Substitutions in an antibody Fv against a bacterial MaoC-like domain-containing protein

The target is a bacterial MaoC-like domain-containing protein: MTDAAIVGRQYQCVVVDDLKRTQIVQYAGASGDYNPLHTDERYAVEVAKSPSVFAHGMLTAGMTAHGLRTLFGAAPVLRFGGRFLDKVWPGDSLTLTATVAGTQDQGDRHVVTLDLVTTNQRGRAVYKGSADLVLDPPTS

The starting Fv, with its heavy and light chains each numbered sequentially, is: VH: EVQLVQSGAEVKKPGASVKVSCKASGYNFEIYMMHWVRQAPGQGLEWIGGIIVASGVAIYRRKFQGRVTMTADTSTSTVYMELSSLRSEDTAVYYCARSEDFSLDYWGQGTLVTVSS VL: DVQVTQSPSSLSASVGDRVTITCRSSQSLTTNYGINALSWYLHKPGKAPQLLIYEASNRASGVPDRFSGSGSGTDFTLTISSLQPEDFATYYCMQGKGRTLTFGQGTKVEIK

A model of the two together, with the target as the first chain:
């Protein structure tokens, strides 16, 4: 790839299409987070007065992080984190937008800082974060 | 309380540009997409485009691509719409509106843009 | 692009009349989890549009109960059960399912 990371450049990928309740259940099992807001439809609707169960915040973060692998392959991720802005529901499709916020040489590595926004199918932002990746330096 | 306050009326000549602002308050600005809708005299409501304010990604109706730019400033909770190469048929009231659950739940007061020679 | 068509384009009615406006979409507006992405708006000259009905059938906050919405998929209806003087306005449906938004052409409700 001859493209160098240019501040302001944006990359996008779909990180989940039509999120299934079974994907939320699989994450509950893998993480050990069985909070009934994510796993028990009757509790979520009848007790908590939510429209349905919804994804764990860390599942949304995990799908966002997987999007970085989709966009940038095996590039090392030196730092990743963010905050949850809104709930993610069964049936949602999520898109990661990664925007180059800066670049820096750190010794023998070219480090790119990305601003991350994950949005649903209607453009609502559900996750906002940041990551530092080691990418190939620009070709001369 | 959710409020969307738009900039004042503008009078422009054909070929000029106009930039309308929409300042949001009373909610978490970065969660919601912001849309622009206009109504020309004697016409119905026409969607122009929308912007995901958190990322700056905008989607424009095809009719306006090339002439419209939407931007957002999260530090001031303000969205801007700039329409260039103005024509007399661009005379309209321009509204910003917040997206919620497949609908536009809060609207700005409207900004009259008049394009006349 | 999704097209939405309202019927009628205009109507004349008296205070107290029952008014029905329809909206038809070229594609289903039902989402993967059963929500109908169709909303209704009231618009008077000199005022901002006002959301009346969201998700096809839910009344927005502060909207009188004489306004009701129904329908699913491609066919939707706004009903005003007993028209009041303040209800003479233009009404729009809007699809919000896709990346783009589409308004119907509007239905002008005039005093007879």
């Amino acid at each position: 790839m001859t493209d160098a990371a240019i501040v302001g450049r944006q990359y996008q990928c779909v990180v989940v299409d039509d999120l299934k309740r079974t994907q939320i259940v699989q994450y509950a099992g893998a993480s050990g987070d069985y909070n009934p807001l994510h796993t028990d439809e009757r509790y979520a609707v009848e007790v908590a007065k939510s429209p349905s169960v919804f994804a764990h915040g860390m599942l949304t973060a995990g799908m966002t992080a997987h999007g970085l692998r989709t966009l940038f392959g095996a590039a090392p991720v030196l730092r990743f984190g963010g905050r949850f802005l809104d709930k993610v529901w069964p049936g949602d499709s999520l898109t990661l937008t990664a925007t180059v916020a800066g670049t820096q040489d750190q010794g023998d590595r070219h480090v790119v800082t990305l601003d991350l926004v994950t949005t649903n199918q209607r453009g609502r932002a559900v996750y906002k974060g940041s990551a530092d990746l080691v990418l190939d330096p620009p070709t001369s | 309380e959710v409020q969307l306050v738009q900039s004042g009326a503008e009078v422009k000549k054909p070929g000029a540009s106009v930039k309308v602002s929409c300042k949001a308050s009373g909610y978490n600005f970065e969660i919601y997409m912001m849309h622009w809708v206009r109504q020309a005299p004697g016409q119905g409501l026409e969607w122009i485009g929308g912007i995901i304010v958190a990322s700056g990604v905008a989607i424009y109706r095809r009719k306006f691509q090339g002439r419209v730019t939407m931007t957002a400033d999260t530090s001031t909770s303000t969205v801007y719409m700039e329409l260039s190469s103005l024509r007399s048929e661009d005379t309209a009231v321009y509204y910003c509106a917040r997206s919620e659950d497949f609908s536009l739940d809060y609207w700005g007061q409207g900004t009259l843009v008049t394009v006349s020679s | 692009d999704v097209q939405v068509t309202q019927s009628p384009s205009s109507l004349s009615a008296s205070v107290g009349d029952r008014v029905t406006i329809t909206c038809r979409s070229s594609q289903s507006l039902t989402t993967n989890y059963g929500i109908n992405a169709l909303s209704w708006y009231l618009h008077k000259p000199g005022k901002a549009p006002q959301l009346l009905i969201y998700e096809a059938s839910n009344r927005a906050s502060g909207v009188p109960d004489r306004f009701s919405g129904s329908g699913s998929g491609t066919d939707f209806t706004l009903t005003i059960s007993s028209l009041q003087p303040e209800d003479f306005a233009t009404y729009y449906c809007m699809q919000g399912k896709g990346r783009t938004l589409t308004f119907g052409q509007g239905t002008k409700v005039e005093i007879k």

The structures and outcomes described here are computed predictions, plausible but not verified by experiment.

The first candidate combines heavy I31V, S55N, D101E and F102L, and predicted binding is reduced. In the starting design, heavy I31 contacts target L85 and A125, heavy S55 contacts target Q10 and V117, and heavy D101 and F102 engage target R122 through charge and packing. The variant cannot be placed reliably, so these conservative changes cannot be judged separately.

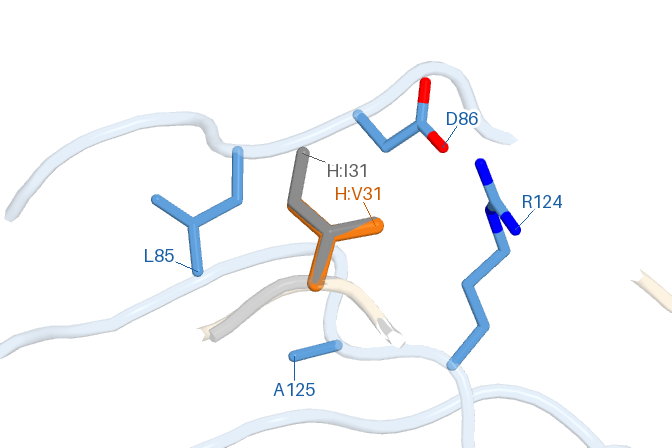
Heavy I31V, old side chain in gray and new in orange, with target L85, D86, R124 and A125 in blue. Only one of the repeated predictions is pictured each time, with dashes for its possible hydrogen bonds; the text counts only contacts that most of the models share.

Heavy I52H is predicted to destabilize the complex severely. The isoleucine rests against target T119 and G123. No dependable structure emerges with histidine, but its polar, rigid ring probably fits poorly where an aliphatic side chain lay close to the target backbone.

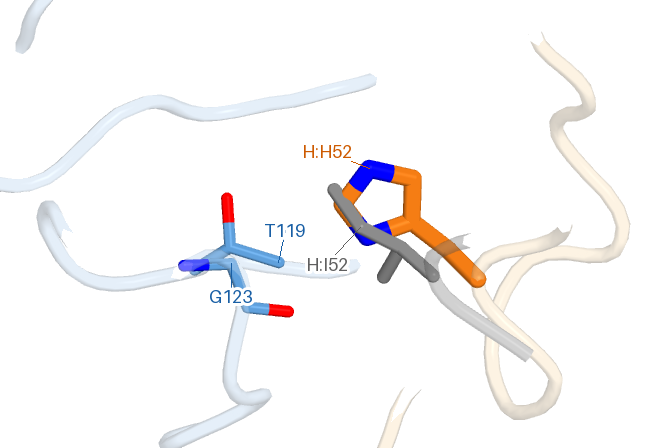
Heavy I52H with target T119 and G123.

With light Y33R, predicted affinity rises sharply, and this becomes the working design. The tyrosine lay against target G91, whereas the arginine only grazes target W89, P90 and D92. A positive charge near D92 may help, although such faint contacts do not explain the size of the gain.

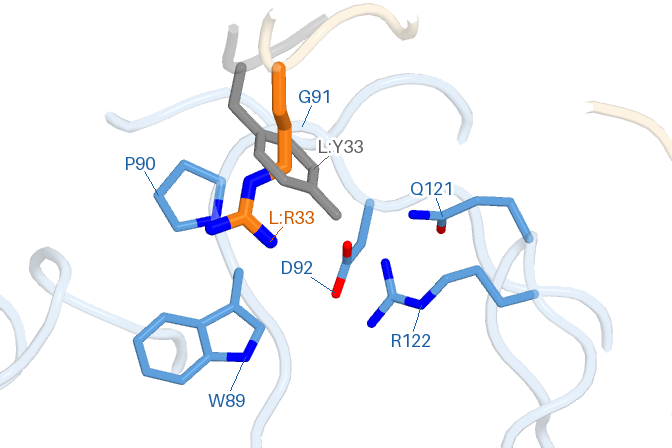
Light Y33R with target W89, P90, G91 and D92.

The heavy M33Q candidate is expected to be a much weaker binder. Methionine covers target G123, and the variant has no convincing placement. Glutamine is similar in length, which suggests that the nonpolar character of methionine matters.

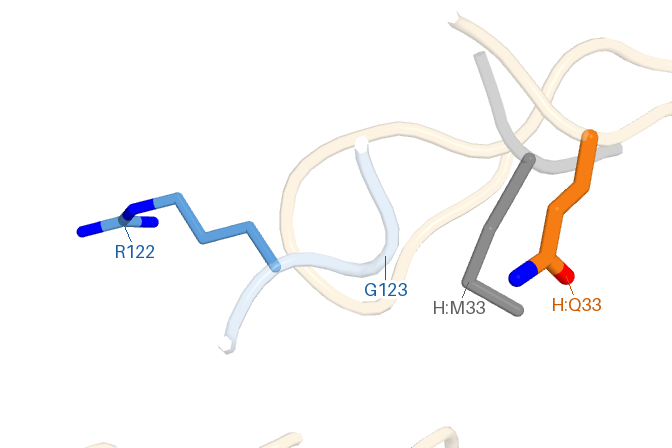
Heavy M33Q with target R122 and G123.

Predicted affinity falls with heavy I52S. Serine stays against target G123 and hydrogen bonds to its backbone, but loses the isoleucine's packing on target T119. The new bond apparently does not repay the lost nonpolar contact.

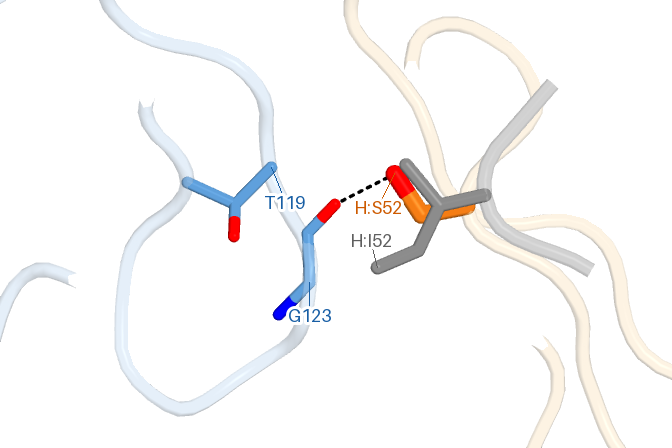
Heavy I52S with target T119 and G123.

Heavy I31L, Y32D and I52L together with light R33F greatly reduce predicted binding. The heavy positions previously met target A125, R124, T119 and G123, and their new arrangement is uncertain. Removing the heavy Y32 ring from target R124 could hurt, as could losing the light-chain arginine.

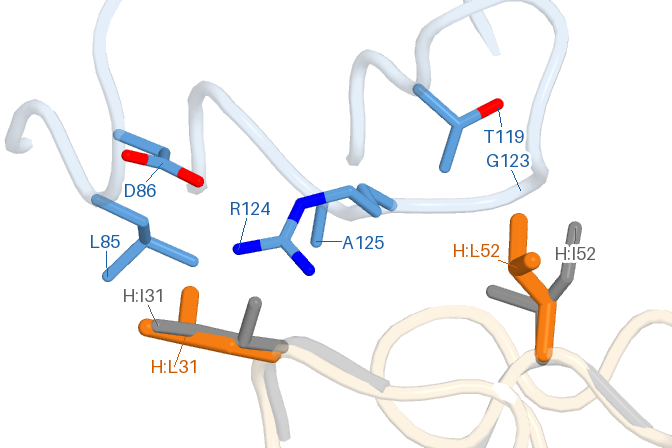
Heavy I31L and I52L laid onto the earlier pose, with target L85, T119, G123 and A125.

A candidate carrying heavy M33E, V57I and F102P plus light R33G is expected to bind far more weakly. It gives up the methionine on target G123, the phenylalanine on target R122 and the arginine near target D92, while heavy V57 had only marginal contacts. Without a trustworthy structure, the cause stays open.

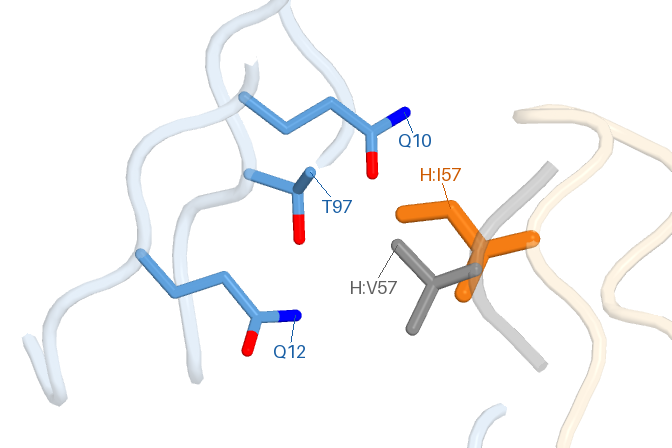
Heavy V57I with target Q10, Q12 and T97.

With heavy E30T, I31V, A54L and V57Y, predicted binding is essentially unchanged, and the working design stays. The Fv shifts: heavy Y57 settles against target Q12 and T95, and heavy Y32 and M33 gain contacts with target R122. In exchange, the salt bridges from heavy E30 to target R83 and K128 and from heavy E100 to target R124 disappear, as does the backbone bond to target A125. Gains and losses seem to cancel.

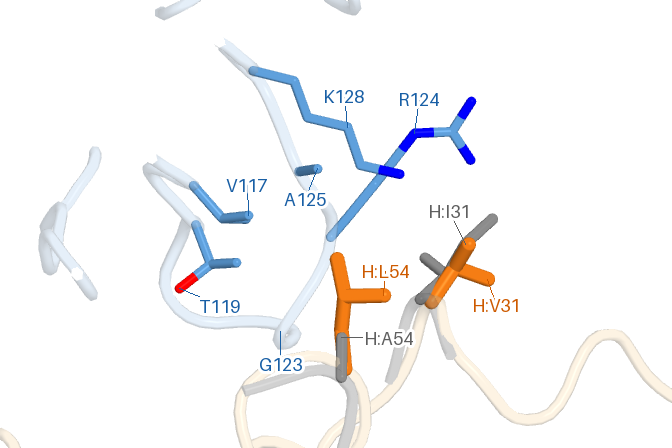
Heavy I31V and A54L, the old binder laid onto the new pose, with target V117, R124, A125 and K128.

Heavy A54K, G56F and E100R with light R33S are predicted to destabilize the complex greatly. Heavy A54 had touched target V117, and heavy E100 had paired with target R124. The new geometry is unresolved, but repulsion is plausible, since the heavy chain would bring arginine toward target R124 and lysine toward target K128.

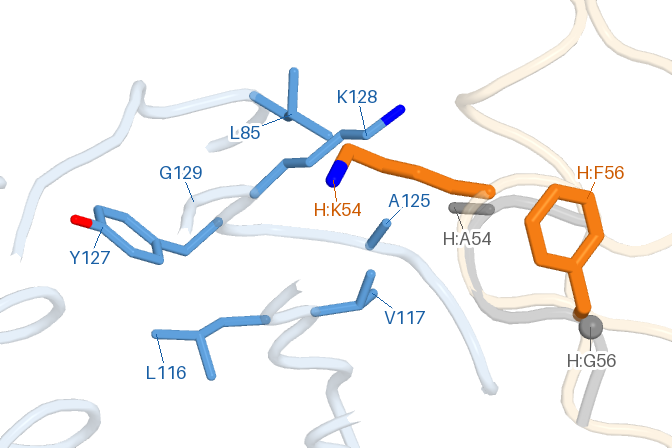
Heavy A54K and G56F laid onto the earlier pose, with target V117, Y127 and K128.

Heavy S99E is predicted to stabilize the complex and is carried into the working design. Serine made no lasting contact, whereas glutamate lies along target R122 and forms a salt bridge with it. Its added reach and complementary charge likely put an idle position to use.

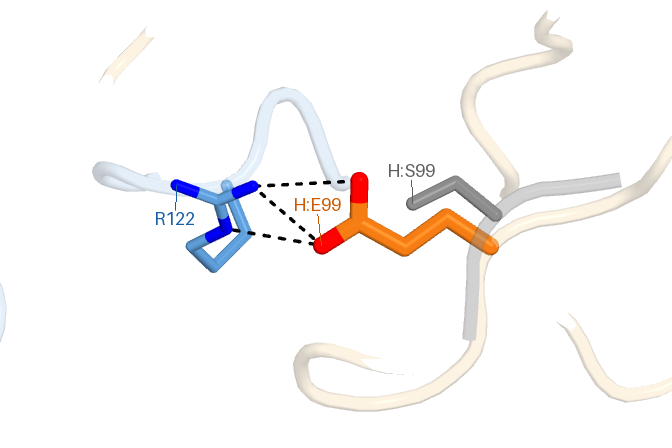
Heavy S99E with target R122.

Light G96A leaves predicted binding about the same and is not kept. Its backbone hydrogen bond to target R122 survives, although that of neighboring light K97 is lost. There appears to be room for a methyl group, but no net benefit.

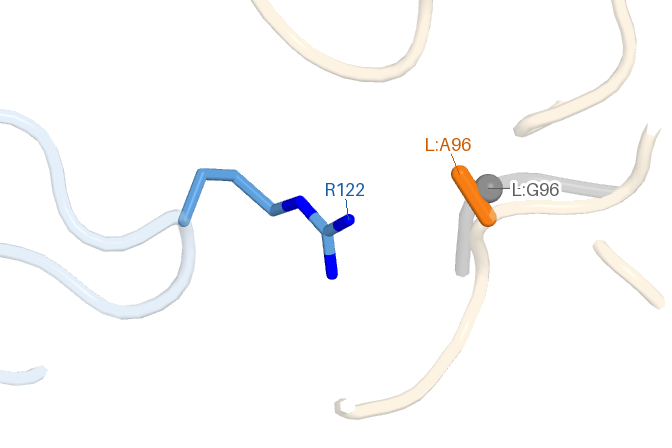
Light G96A with target R122.

For heavy E30F with light N32L, R33Y and G96D, predicted affinity falls steeply. Phenylalanine cannot replace the heavy E30 salt bridge to target K128, and a leucine side chain cannot hydrogen bond to target D18 and G91 as light N32 did. The arginine on target W89 also goes. Any of these might contribute, as the variant finds no clear binding position.

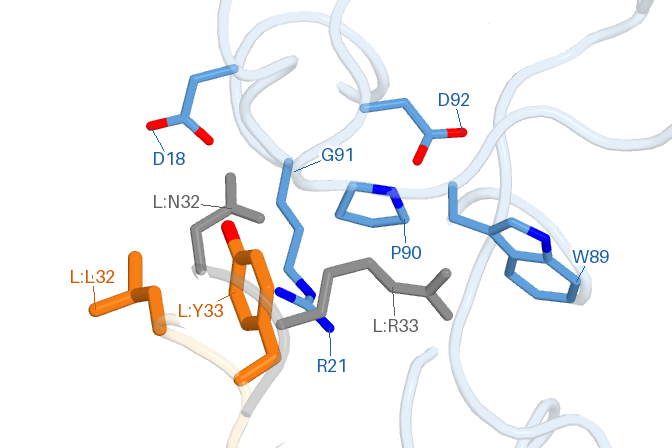
Light R33Y and N32L laid onto the earlier pose, with target D18, W89, G91 and D92.

Combining heavy Y32G with light R33Q, G98K and R99K is expected to give a much weaker binder. Glycine gives up the tyrosine's packing on target R124, and light K98 loses the backbone bond to target R122, while light position 99 remains peripheral. Heavy I52 and E99 lose packing too. Light Q33 trades contact with target W89 for hydrogen bonds to target P90 and D92, evidently too little compensation.

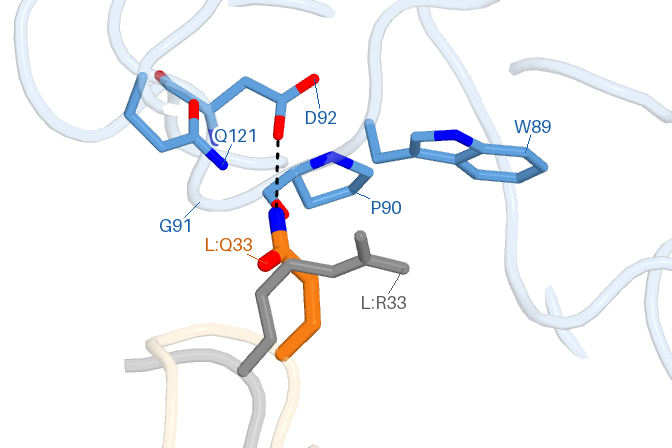
Light R33Q with target W89, P90, G91 and D92.

Predicted binding is greatly reduced by heavy M33N. In the current working design the methionine only brushes target R122 and G123, and the variant cannot be positioned with confidence, so contacts explain little. As with glutamine, a polar amide may fail to support the surrounding loops.

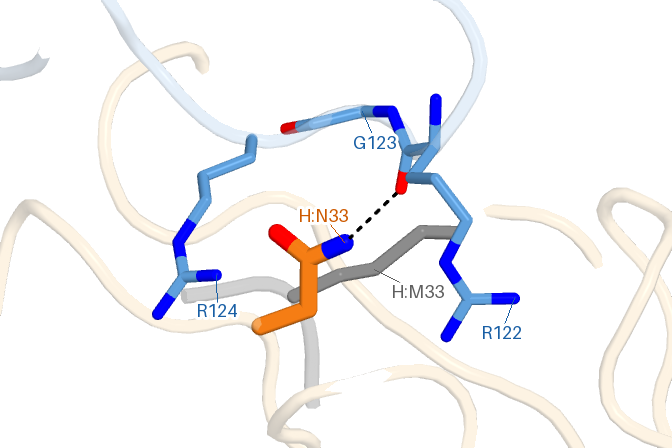
Heavy M33N with target R122, G123 and R124.

Light G98N is predicted to destabilize the complex. The backbone bond to target R122 disappears, and light R99 packs against that residue while heavy E99 stops doing so. The heavy E100 salt bridge to target R124 and the light N32 hydrogen bond to target D18 are also lost. Glycine may permit a loop shape on which these neighbors depend.

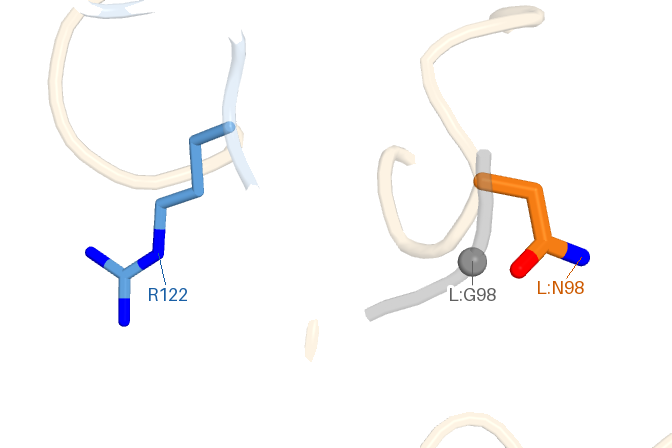
Light G98N with target R122.

With heavy I31V, I52V, A54L and E100N, predicted affinity rises, and all four enter the working design. Heavy L54 reaches target K128 as well as V117. The smaller heavy V31 and V52 let go of target L85 and T119 but keep their contacts along target G123 to A125. Heavy N100 replaces the salt bridge to target R124 with a hydrogen bond, and light N32 loses its hydrogen bonds while gaining packing on target D18. The leucine's extra surface may help, but no substitution is isolated here.

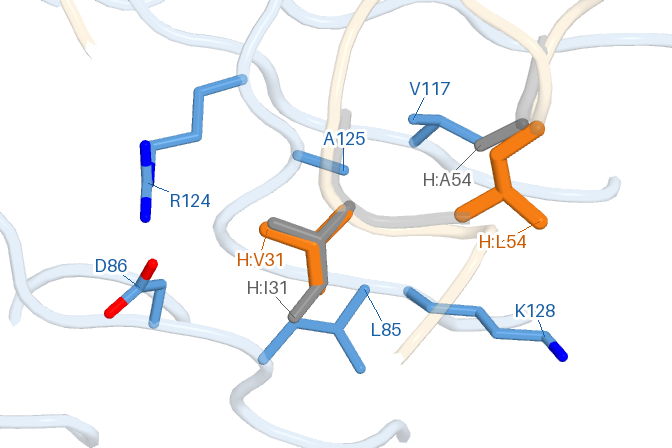
Heavy I31V and A54L with target L85, V117, R124, A125 and K128.

The candidate with heavy V31N, L54Y and F102E plus light G96D is expected to be a far weaker binder. It alters residues that held target R124, A125, V117, K128 and R122, and yields no reliable complex. Tyrosine may be too bulky, and more acids around target R122 may be no substitute for aromatic packing.

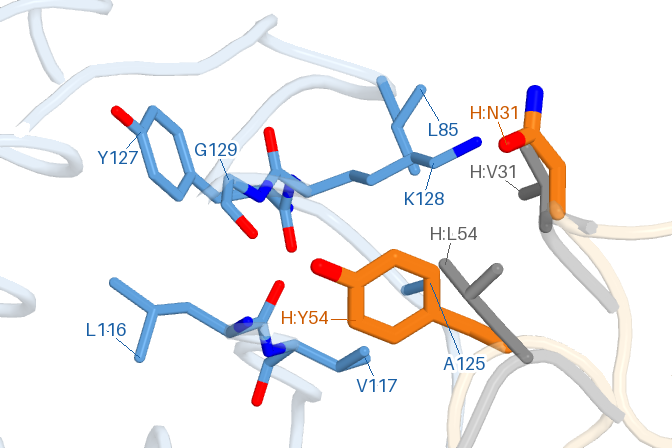
Heavy L54Y and V31N laid onto the earlier pose, with target L85, V117, A125 and K128.

The best design overall carries heavy I31V, I52V, A54L, S99E and E100N with light Y33R, and its predicted binding is greatly improved over the start: VH: EVQLVQSGAEVKKPGASVKVSCKASGYNFEVYMMHWVRQAPGQGLEWIGGIVVLSGVAIYRRKFQGRVTMTADTSTSTVYMELSSLRSEDTAVYYCARENDFSLDYWGQGTLVTVSS VL: DVQVTQSPSSLSASVGDRVTITCRSSQSLTTNRGINALSWYLHKPGKAPQLLIYEASNRASGVPDRFSGSGSGTDFTLTISSLQPEDFATYYCMQGKGRTLTFGQGTKVEIK

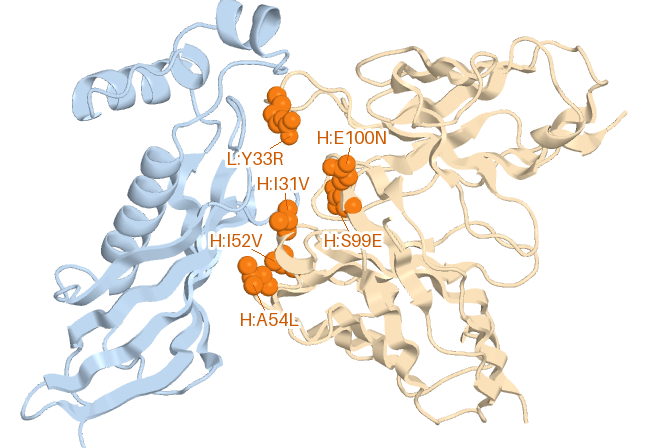
The final complex, with the target pale blue, the binder pale orange and side chains that differ from the start as orange spheres.

The predictions favor a binder that surrounds the target loop from R122 to A125. Target R122 suits an acid at heavy 99, an aromatic ring at heavy 102 and backbone hydrogen bonds from light 96 to 98, with a small residue at 96 and glycine at 98. Target G123 suits nonpolar cover from heavy M33 and isoleucine or valine at heavy 52. Target R124 is held by heavy Y32 and polar or acidic residues at heavy 100 and 101, while heavy 31 pairs with the backbone of target A125.

Around this center, the predictions favor arginine at light 33, which in the final design lies against target W89 and G91 and forms a salt bridge with D92. They also support, less directly, an acid at heavy 30 facing target R83 and K128, and an aliphatic side chain at heavy 54 on target V117. They argue against polar replacements at heavy 33 and 52, enlarging light 98, and giving up the arginine at light 33.